**Design review: a minibinder against a HotDog ACOT-type domain-containing protein**

The target is a HotDog ACOT-type domain-containing protein; the sequence shown may be one domain of it.

Target sequence: MRFLSRRLVMPNDLNYANALFGGRALEWIDEEAAMYAICQLGTNSLVTKHIGEISFESPALQGDIVEFGLEIKAVGKSSITVSCLVRNKATKKTICLADDIVFVQVDPVTRLPMPHGKNIELLKTQTEEELQTLNMLKSDQG

Starting binder sequence: SRFRMRGVDFEPPPDLRPGEAVVLERRDPAGAPVVLRIERHPDRNELVVDRQKLDPAGRLQTIVRRFPLPS

Folding the sequences together gives this model.
Amino acid sequence: MRFLSRRLVMPNDLNYANALFGGRALEWIDEEAAMYAICQLGTNSLVTKHIGEISFESPALQGDIVEFGLEIKAVGKSSITVSCLVRNKATKKTICLADDIVFVQVDPVTRLPMPHGKNIELLKTQTEEELQTLNMLKSDQG
Amino acid sequence: SRFRMRGVDFEPPPDLRPGEAVVLERRDPAGAPVVLRIERHPDRNELVVDRQKLDPAGRLQTIVRRFPLPS
């Protein structure tokens, strides 16, 4: 699980109970998950096939910083399934889990599904190598 | 068309425009009050619906779901 992005909850994001709108959170989840999938597959010709119903375990309030943790769950021939954990950055308290976010690579002309050439083992190995390189660079900076 | 979420039936107003939202009060199957905020997505042909209720301690419980609209 990698927490690579954050959003500040602002006054315009709030419902009548002074908590983040579920629809606003869903929009952020779709955007963050899509960017993650694009980077993992090396393509920007993705469509969101599915985002399930999302239940909130705790509210996000004005001034909270929410962070998005992303993980690959499955890799099909033309698809990738990711999960997104949304949590309060300061407290680490879970706000919600979007467990099955499905993207499909499509041919940009025909819009039909198109193989992406990745598999889950290849993507896991790639991620581990990237993290190891980043840790080496951070230790050089002190 | 008719929409349903967690046992609560609803219809958006027929004049709801893209990017607009409406708030409706309903009751769940147990008779508890719920608030639905129904937004018509500005770019996609869908509704984004927040179902909200307060528990007895006053804490907000929210569930969100997308509903495709008929063509």
């Amino acid at each position: 699980m990698r927490f690579l992005s954050r959003r500040l909850v602002m006054p315009n994001d709030l419902n009548y109970a002074n908590a983040l709108f579920g629809g606003r959170a869903l929009e952020w989840i779709d955007e963050e998950a899509a960017m993650y999938a694009i980077c993992q597959l090396g393509t920007n010709s993705l469509v969101t096939k599915h985002i399930g119903e999302i239940s909130f375990e705790s509210p996000a309030l004005q001034g909270d910083i929410v962070e998005f943790g992303l993980e690959i769950k499955a890799v099909g021939k033309s698809s990738i399934t990711v999960s997104c954990l949304v949590r309060n950055k300061a407290t680490k308290k879970t706000i919600c889990l979007a467990d099955d976010i499905v993207f499909v690579q499509v041919d940009p002309v025909t819009r039909l599904p198109m193989p992406h050439g990745k598999n889950i083992e290849l993507l896991k190995t790639q991620t581990e190598e990237e993290l190891q390189t980043l840790n080496m660079l951070k230790s050089d900076q002190g | 068309s008719r929409f349903r979420m967690r046992g609560v039936d609803f219809e958006p107003p027929p004049d709801l425009r893209p990017g607009e939202a409406v708030v409706l009060e309903r009751r769940d199957p147990a008779g508890a009050p719920v608030v639905l905020r129904i937004e018509r997505h500005p770019d996609r042909n869908e509704l984004v619906v927040d179902r909200q209720k307060l528990d007895p301690a006053g804490r907000l419980q929210t569930i969100v779901r997308r509903f495709p609209l008929p063509s």

Everything below, structures and outcomes alike, is the computed output of a structure prediction model, and none of it has been tested at the bench.

1. The starting design is the template here, and the mutant carries Leu60Val + Arg65Leu. Both residues lie on the binder's sixth strand. In the template, Leu60 rests against the target's Ala17, while Arg65 lies along the target's Glu53. The first swap trims a hydrophobic side chain; the second replaces a positive charge with a hydrophobic one. Predicted affinity decreases sharply, and the template stands. The model finds no reliable placement for the mutant, so there are no new contacts to read. Losing a positive charge beside the acidic Glu53 probably contributes, but the pair cannot be split.

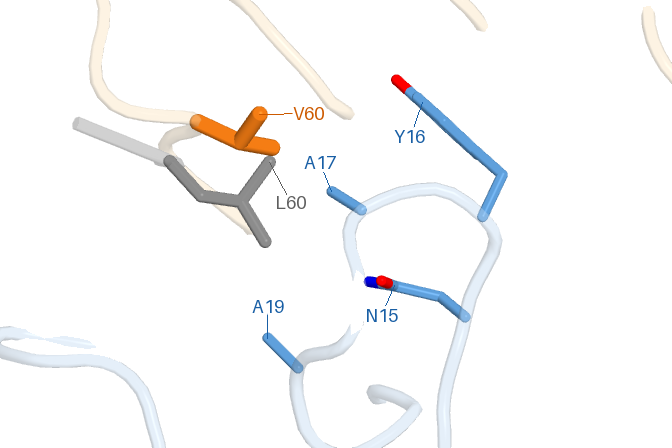
Leu60Val on the binder, with the old side chain in gray, the new one in orange and the target's Asn15, Tyr16, Ala17 and Ala19 in blue. In every panel, a dashed line is a polar contact in that particular model; some don't hold up in repeat predictions, and the text doesn't count them.

2. Val64Leu changes the middle of the same strand. Val64 touches four target residues, Gly22, Leu26, Ile54 and Phe56, and its backbone hydrogen-bonds with the backbone of Ile54. Leucine keeps the hydrophobic character and adds length. The swap is predicted to be strongly deleterious, and Val64 stays. Again the model does not settle on a dependable pose. The likely reason is size: a residue already surrounded by four target side chains and backbones may have little room for a larger one.

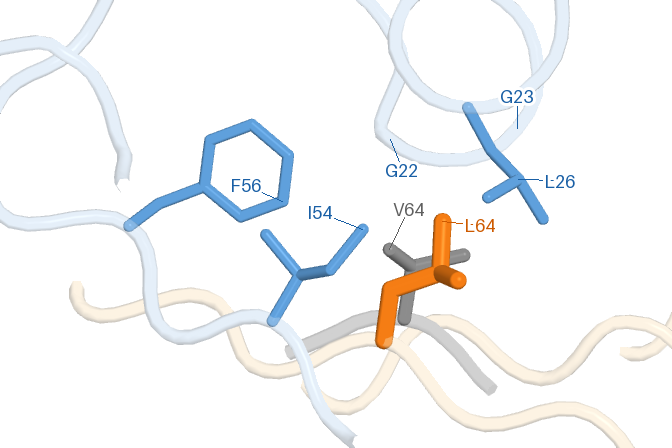
Val64Leu on the binder, beside the target's Gly22, Gly23, Leu26, Ile54 and Phe56.

3. This mutant combines Val64Leu + Arg65Gln. Val64 has the contacts just described, and its neighbour Arg65 lies against the target's Glu53. Glutamine is polar like arginine but carries no charge. Predicted binding is far weaker than the template's, which is kept. No trustworthy arrangement emerges. Val64Leu alone already gives an equally severe verdict, so it may account for this one; whether the lost charge at position 65 adds to the damage cannot be told.

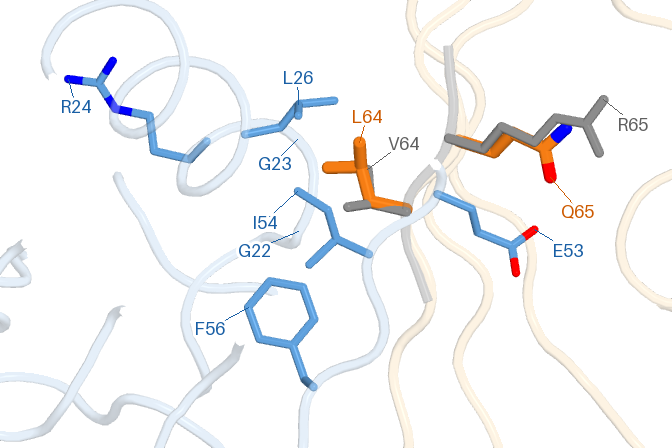
Val64Leu and Arg65Gln laid onto the earlier design's pose, with the target's Gly22, Gly23, Arg24, Leu26, Glu53, Ile54 and Phe56.

4. Thr62Leu is a single swap, two residues before Val64 on the sixth strand. Thr62 sits against the target's Phe56 and pairs with it backbone to backbone. Leucine exchanges a small, partly polar side chain for a larger, fully hydrophobic one. Predicted affinity increases clearly, and Leu62 joins the template. The backbone pairing with Phe56 survives, and the side chain now touches Gly22 as well as Phe56. The gain probably comes from this extra hydrophobic contact.

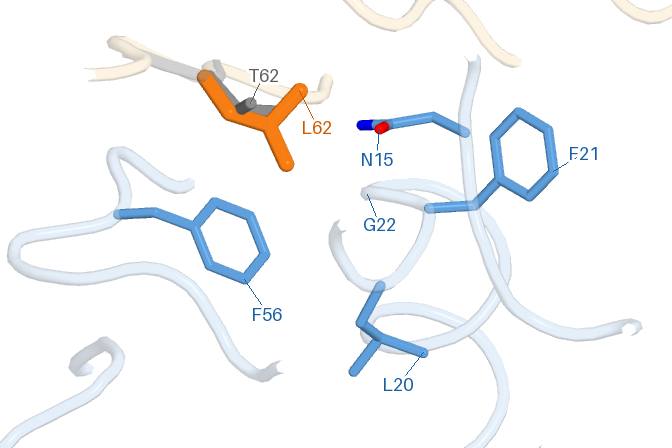
Thr62Leu on the binder, near the target's Asn15, Leu20, Phe21, Gly22 and Phe56.

5. Leu62Tyr tests an aromatic residue at the position just changed. Leu62 covers the target's Gly22 and Phe56 and keeps the backbone pairing with Phe56. Tyrosine is bulkier and brings a hydroxyl group. The mutant is predicted to bind much more weakly, so Leu62 remains. On paper its contacts look richer: Tyr62 keeps everything leucine had, adds Pro59, and its side chain hydrogen-bonds to the backbone of Leu20. The contacts therefore do not explain the loss, though a bulky ring with a polar tip may simply fit this spot poorly.

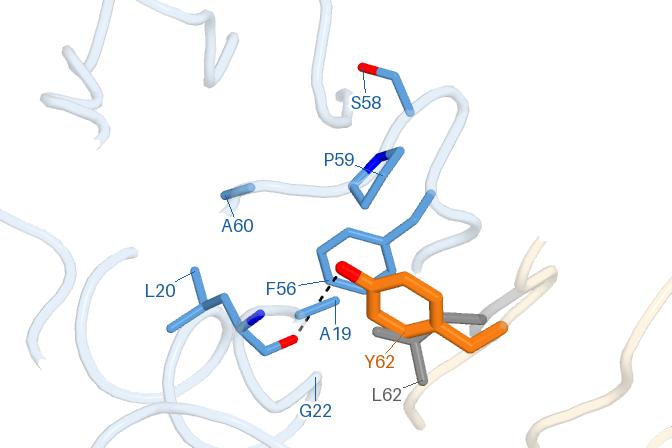
Leu62Tyr on the binder, with the target's Ala19, Leu20, Gly22, Phe56, Ser58, Pro59 and Ala60.

6. Arg6Ile + Leu62Ile joins two distant positions. Arg6, in a loop, forms a salt bridge with the target's Glu53 and a hydrogen bond to Ser55. Leu62 covers Gly22 and Phe56. One swap removes a charge; the other only changes where a hydrophobic side chain branches. Predicted affinity drops steeply, and neither swap is kept. The model offers no pose firm enough to interpret. Isoleucine cannot replace arginine's charge opposite Glu53, which is a probable cost, but the share owed to Leu62Ile stays unknown.

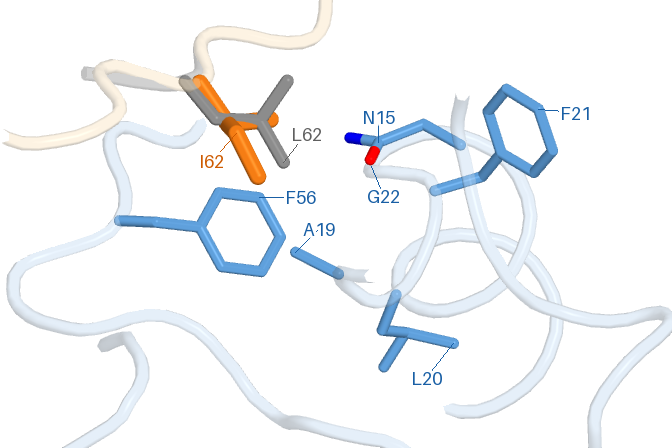
Leu62Ile on the binder, near the target's Asn15, Ala19, Leu20, Phe21, Gly22 and Phe56.

7. Gln52Ser shortens a side chain on the fifth strand. In the current template, Gln52 lies against the target's Asn15. Serine is also polar but much smaller. The swap is predicted to be highly deleterious, and Gln52 is retained. Without a credible pose, the new contacts cannot be listed. A plausible reason is reach: serine has too little side chain to cover the surface that glutamine did.

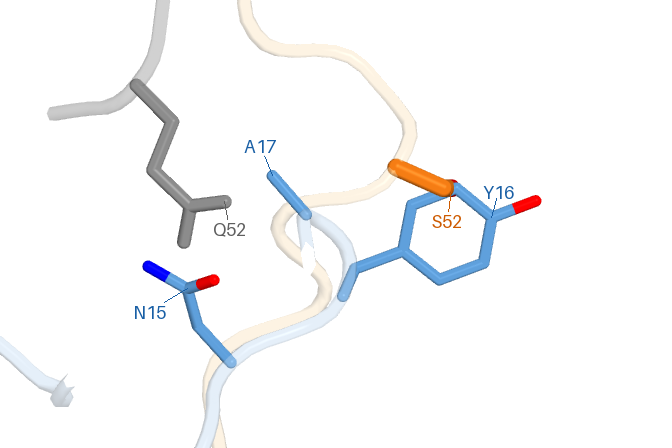
Gln52Ser laid onto the earlier design's pose, with the target's Asn15, Tyr16 and Ala17.

8. Arg66His falls near the end of the sixth strand. Arg66 rests on the target's Leu26 and forms a salt bridge with Asp30. Histidine is shorter and mostly uncharged at neutral pH. Predicted binding is much weaker, so the template is unchanged. His66 gives up both contacts and instead hydrogen-bonds, through its side chain, to the backbone of Ile51. The binder's Arg44 picks up a salt bridge with Asp30, but that does not rescue the mutant. The loss of a long, positively charged side chain at position 66 is the likeliest cause.

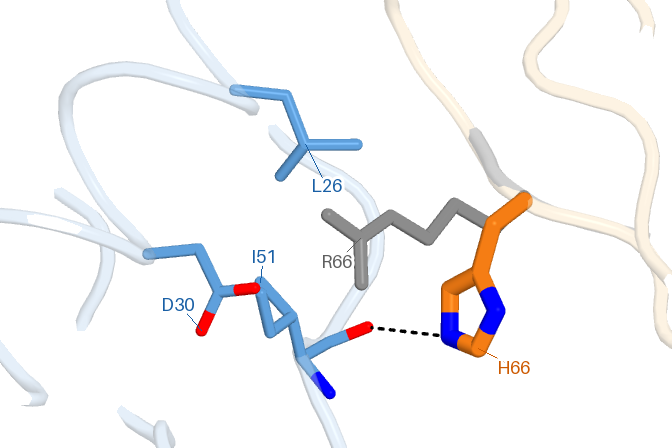
Arg66His on the binder, beside the target's Leu26, Asp30 and Ile51.

9. Arg37Asn + Leu60Gly trims two side chains at once. Arg37, on the fourth strand, touches the target's Phe21; Leu60 touches Ala17. Asparagine is shorter and uncharged, and glycine has no side chain at all. The mutant is predicted to be neutral, and the template is not replaced. Asn37 still meets Phe21, while Gly60 makes no lasting contact. Nearby, the binder's Gln52 now hydrogen-bonds to Asn15 and touches Ala17, and Arg59 hydrogen-bonds to the backbone of Ala17. These gains may offset what Leu60 gave up.

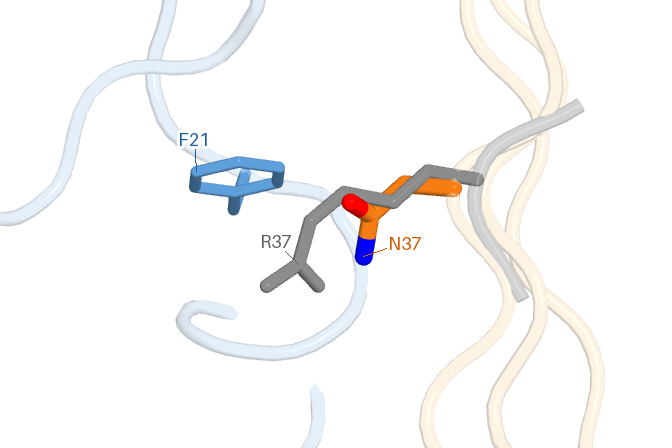
Arg37Asn on the binder, facing the target's Phe21.

10. Gln52Val + Leu60Gln reverses the polarity of two positions that face the same stretch of the target. Gln52 lies on Asn15, and Leu60 on Ala17. After the swaps, the hydrophobic residue is at 52 and the polar one at 60. Predicted affinity increases plainly, and both swaps enter the template. Val52 now sits against Tyr16, and Gln60 hydrogen-bonds to Asn15. The likely logic is a better match of character, hydrophobic against an aromatic ring and polar against a polar side chain, though the credit belongs to the pair.

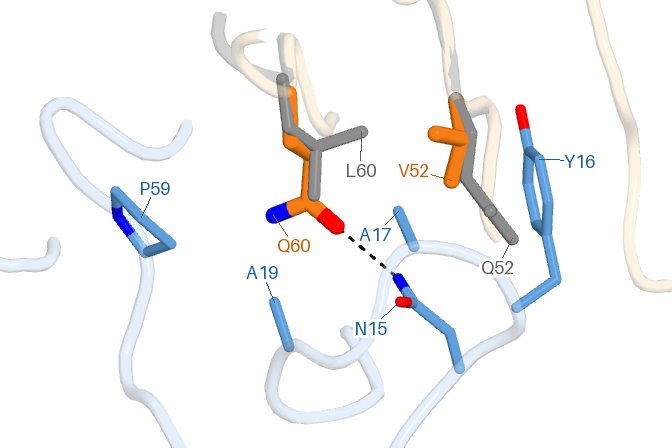
Leu60Gln and Gln52Val on the binder, with the target's Asn15, Tyr16, Ala17, Ala19 and Pro59.

11. Met5Tyr + Gln61Val involves two residues with little role in the interface. Met5, on the first strand, only grazes the target's Glu53, and Gln61 has no lasting contact. The swaps bring in an aromatic ring and a hydrophobic side chain. Predicted binding falls severely, and the template holds. Yet Tyr5 still only grazes Glu53, and Val61 still touches nothing for long. The contacts give no reason for so large a drop, and the two swaps cannot be separated.

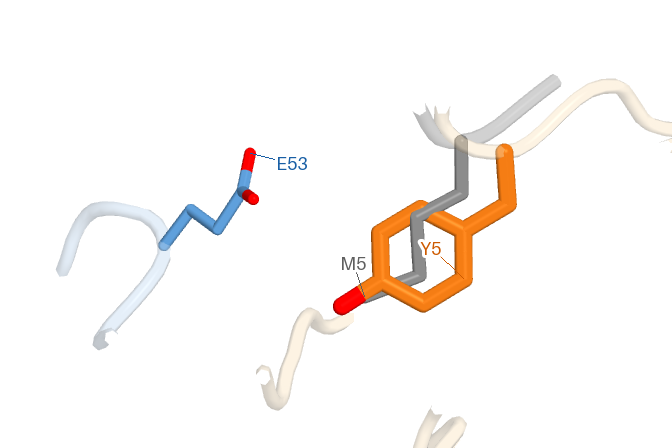
Met5Tyr on the binder, near the target's Glu53.

12. Val35Thr + Leu62Tyr returns to position 62 with a partner on the fourth strand. Val35 sits against the target's Tyr16, and Leu62 against Gly22 and Phe56. The mutant is predicted to be strongly deleterious and is dropped. Thr35 loses Tyr16. Tyr62 keeps leucine's contacts and adds a side-chain hydrogen bond to the backbone of Gly22, but the binder's Asp50 loses its own contact with Gly22 and its hydrogen bonds to the backbones of Gly22 and Gly23. Tyrosine's bulk may be displacing Asp50, and Leu62Tyr also failed alone; the effect of Val35Thr remains unclear.

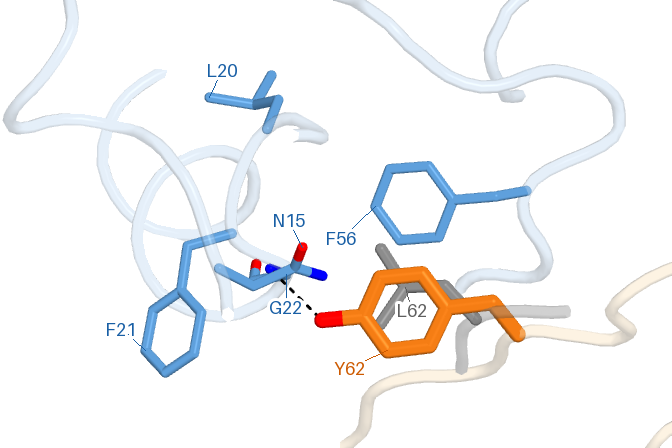
Leu62Tyr on the binder, with the target's Asn15, Leu20, Phe21, Gly22 and Phe56.

13. Val23Glu + Pro42Arg changes two residues, one on the third strand and one in a loop, that have no lasting contact with the target. Each swap adds a charge, negative at 23 and positive at 42. Predicted affinity increases clearly, and both swaps are carried forward. Glu23 comes just within reach of the target's Tyr16, and Arg42 still touches nothing. So slight a contact hardly explains the gain, and nothing shows which swap matters.

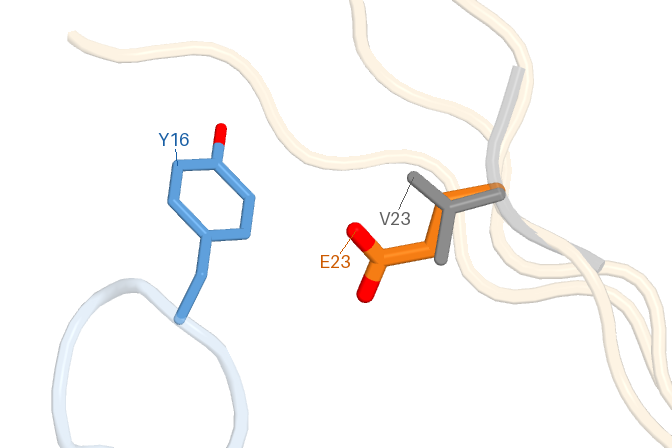
Val23Glu on the binder, near the target's Tyr16.

14. Val64Ala revisits the centre of the sixth strand, this time with a smaller residue. Val64 still touches Gly22, Leu26, Ile54 and Phe56 and pairs with the backbone of Ile54. Predicted affinity falls heavily, so valine stays. Ala64 keeps the backbone pairing but no longer meets the side of Ile54. Elsewhere, Asp50 loses its hydrogen bond to the backbone of Gly23, Val52 loses Tyr16 and Gln60 loses Asn15, despite new contacts from Glu23, Arg37 and Glu39. Alanine probably fills too little of the space that valine occupies.

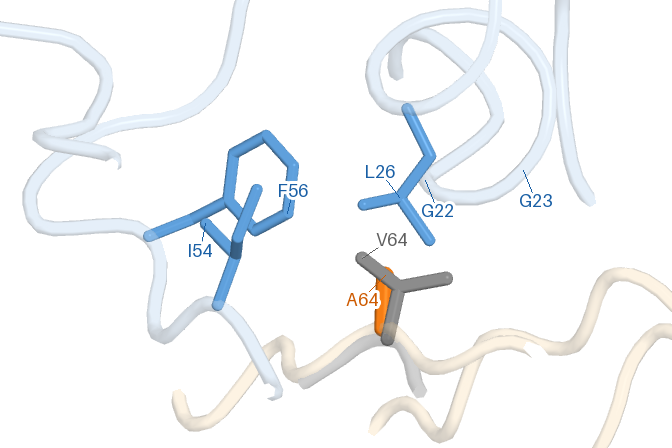
Val64Ala on the binder, surrounded by the target's Gly22, Gly23, Leu26, Ile54 and Phe56.

15. Met5Tyr + Ile63Thr pairs the first strand with the sixth. Met5 grazes the target's Glu53, and Ile63 lies on Glu53 and Ser55. Predicted binding is weaker, and the template is kept. Tyr5 now rests on Glu53 and hydrogen-bonds to it, while Thr63 holds the contacts isoleucine had. Gln61 gains Gly22 and Glu23 gains Tyr16, but Arg6 loses its hydrogen bond to Ser55, Val35 loses Tyr16 and Gln60 loses Asn15. The losses may outweigh the gains; neither swap can be blamed separately.

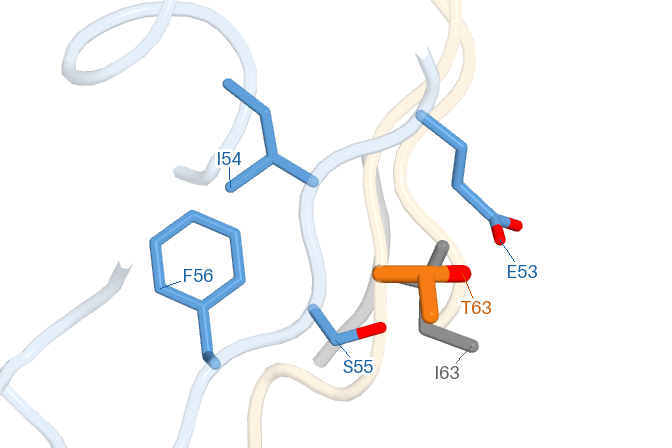
Ile63Thr on the binder, with the target's Glu53, Ile54, Ser55 and Phe56.

16. Phe3His + Met5Tyr alters two residues of the first strand. Phe3 has no lasting contact with the target, and Met5 has only its faint one with Glu53. Histidine is smaller and more polar than phenylalanine. Predicted affinity decreases sharply, and neither swap is adopted. His3 still touches nothing, Tyr5 does no more than methionine did, and Arg6 loses its hydrogen bond to Ser55. That single loss seems too small to explain the result.

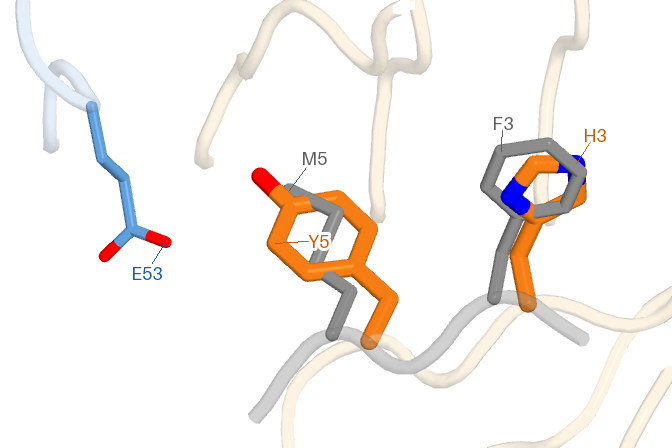
Met5Tyr and Phe3His on the binder, near the target's Glu53.

17. Met5Tyr now stands alone. Methionine's only contact is the faint one with the target's Glu53, and tyrosine offers a larger side chain with a hydroxyl group. The swap is predicted to be deleterious, though less drastically than in the previous mutant, and Met5 stays. Tyr5 does rest on Glu53 and hydrogen-bonds to it. In exchange, Arg6 loses its hydrogen bond to Ser55 and Val64 loses Phe56. The larger residue may gain its own contact at its neighbours' expense.

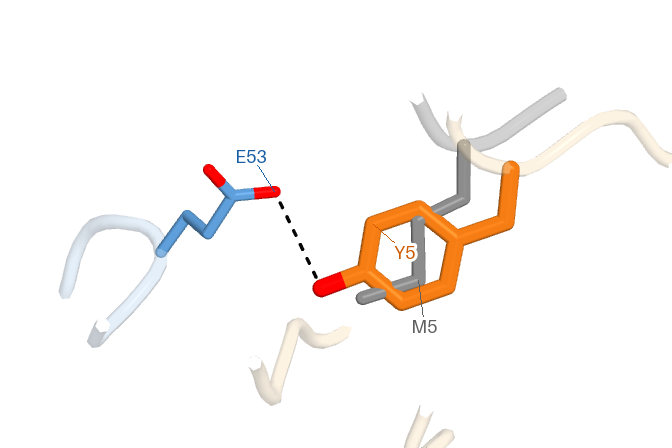
Met5Tyr on the binder, beside the target's Glu53.

18. Arg51Phe + Ile63Thr pairs a fifth-strand residue that has no lasting contact with Ile63, which covers the target's Glu53 and Ser55. Predicted affinity is essentially unchanged, and the template is not replaced. Phe51 remains without contact. Thr63 keeps both of isoleucine's contacts and adds a hydrogen bond to Ser55, while Arg6 loses its own hydrogen bond to that residue. One polar contact may simply stand in for the other.

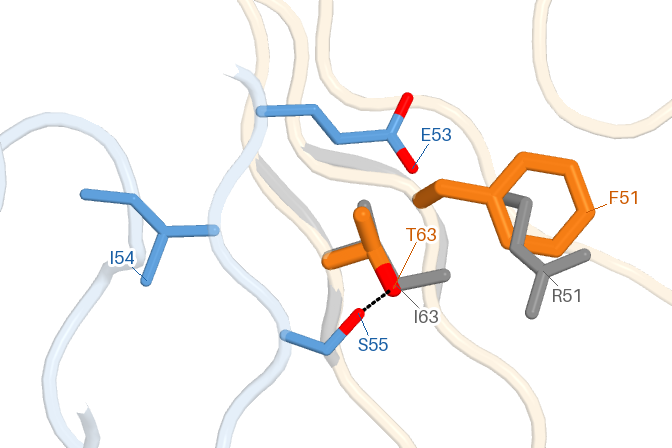
Ile63Thr and Arg51Phe on the binder, with the target's Glu53, Ile54 and Ser55.

19. Gln61Val + Ile63Thr keeps threonine at 63 and makes its near neighbour hydrophobic. Gln61 has no lasting contact, and Ile63 covers Glu53 and Ser55. The mutant is predicted to bind less well, and the template stands. Val61 reaches the target's Phe56, and Thr63 matches isoleucine's contacts. However, Val35 and Val52 both lose Tyr16, and Gln60 loses Asn15. Those losses probably outweigh the contact at Phe56, but the pair leaves the cause open.

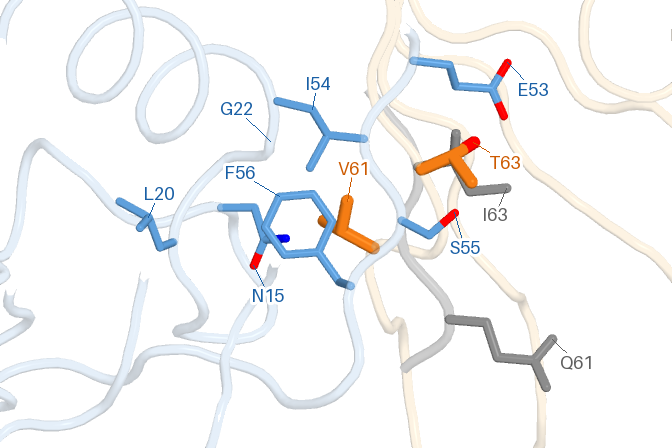
Ile63Thr and Gln61Val on the binder, with the target's Asn15, Leu20, Gly22, Glu53, Ile54, Ser55 and Phe56.

The best design overall is the template that came out of mutant 13, which carries Thr62Leu, Gln52Val, Leu60Gln, Val23Glu and Pro42Arg. Its predicted affinity is far higher than that of the starting design, and its modelled interface is confident.

Final binder sequence: SRFRMRGVDFEPPPDLRPGEAVELERRDPAGAPVVLRIERHRDRNELVVDRVKLDPAGRQQLIVRRFPLPS

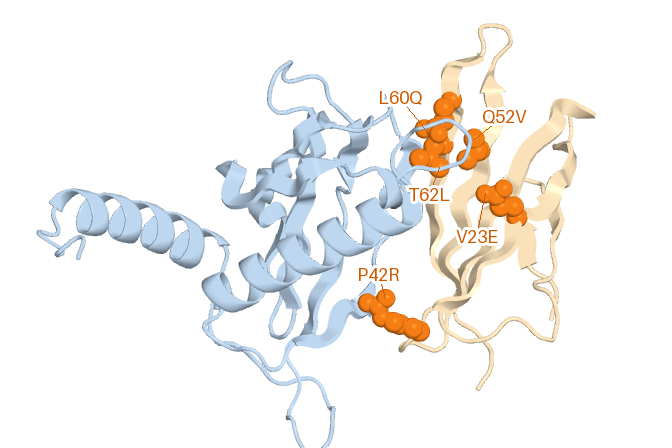
The whole final complex, with the target in pale blue, the binder in pale orange and the side chains that differ from the start as orange spheres.

**What this target wants from a binder**

The predictions favor a sixth strand that pairs with the target's Ile54 and Phe56 and presents well-sized hydrophobic side chains. Position 64 calls for valine: leucine and alanine both fare far worse. Position 62 favors leucine over threonine, and tyrosine fails there alone and in company. Isoleucine at 62 was tried only alongside the loss of Arg6, so it remains undecided.

Charge matters at the edges. Arg66 faces the target's Asp30, and histidine is a poor substitute. Arg6 and Arg65 face Glu53; every mutant that removes either charge does badly, but always with a second swap, so keeping both is prudent rather than proven. Asp50, which holds the backbones of Gly22 and Gly23, was never changed and is best left alone.

Near Asn15 and Tyr16, the favored pair is valine at 52 and glutamine at 60. Serine at 52 is predicted to be harmful, at least when leucine occupies 60. Val35 also meets Tyr16, though its one swap came with a damaging partner. Position 37 seems to tolerate asparagine, judging from one neutral pair.

Avoid tyrosine at 5: it is unfavorable alone and in every combination, even when it gains Glu53. Threonine at 63 offers no demonstrated advantage, being neutral in one pair and present in two weaker ones. The charges at 23 and 42 are worth keeping together, since their benefit is predicted only for the pair and their contacts do not explain it. More generally, an added contact is no guarantee of a gain: here it often comes with the loss of others nearby.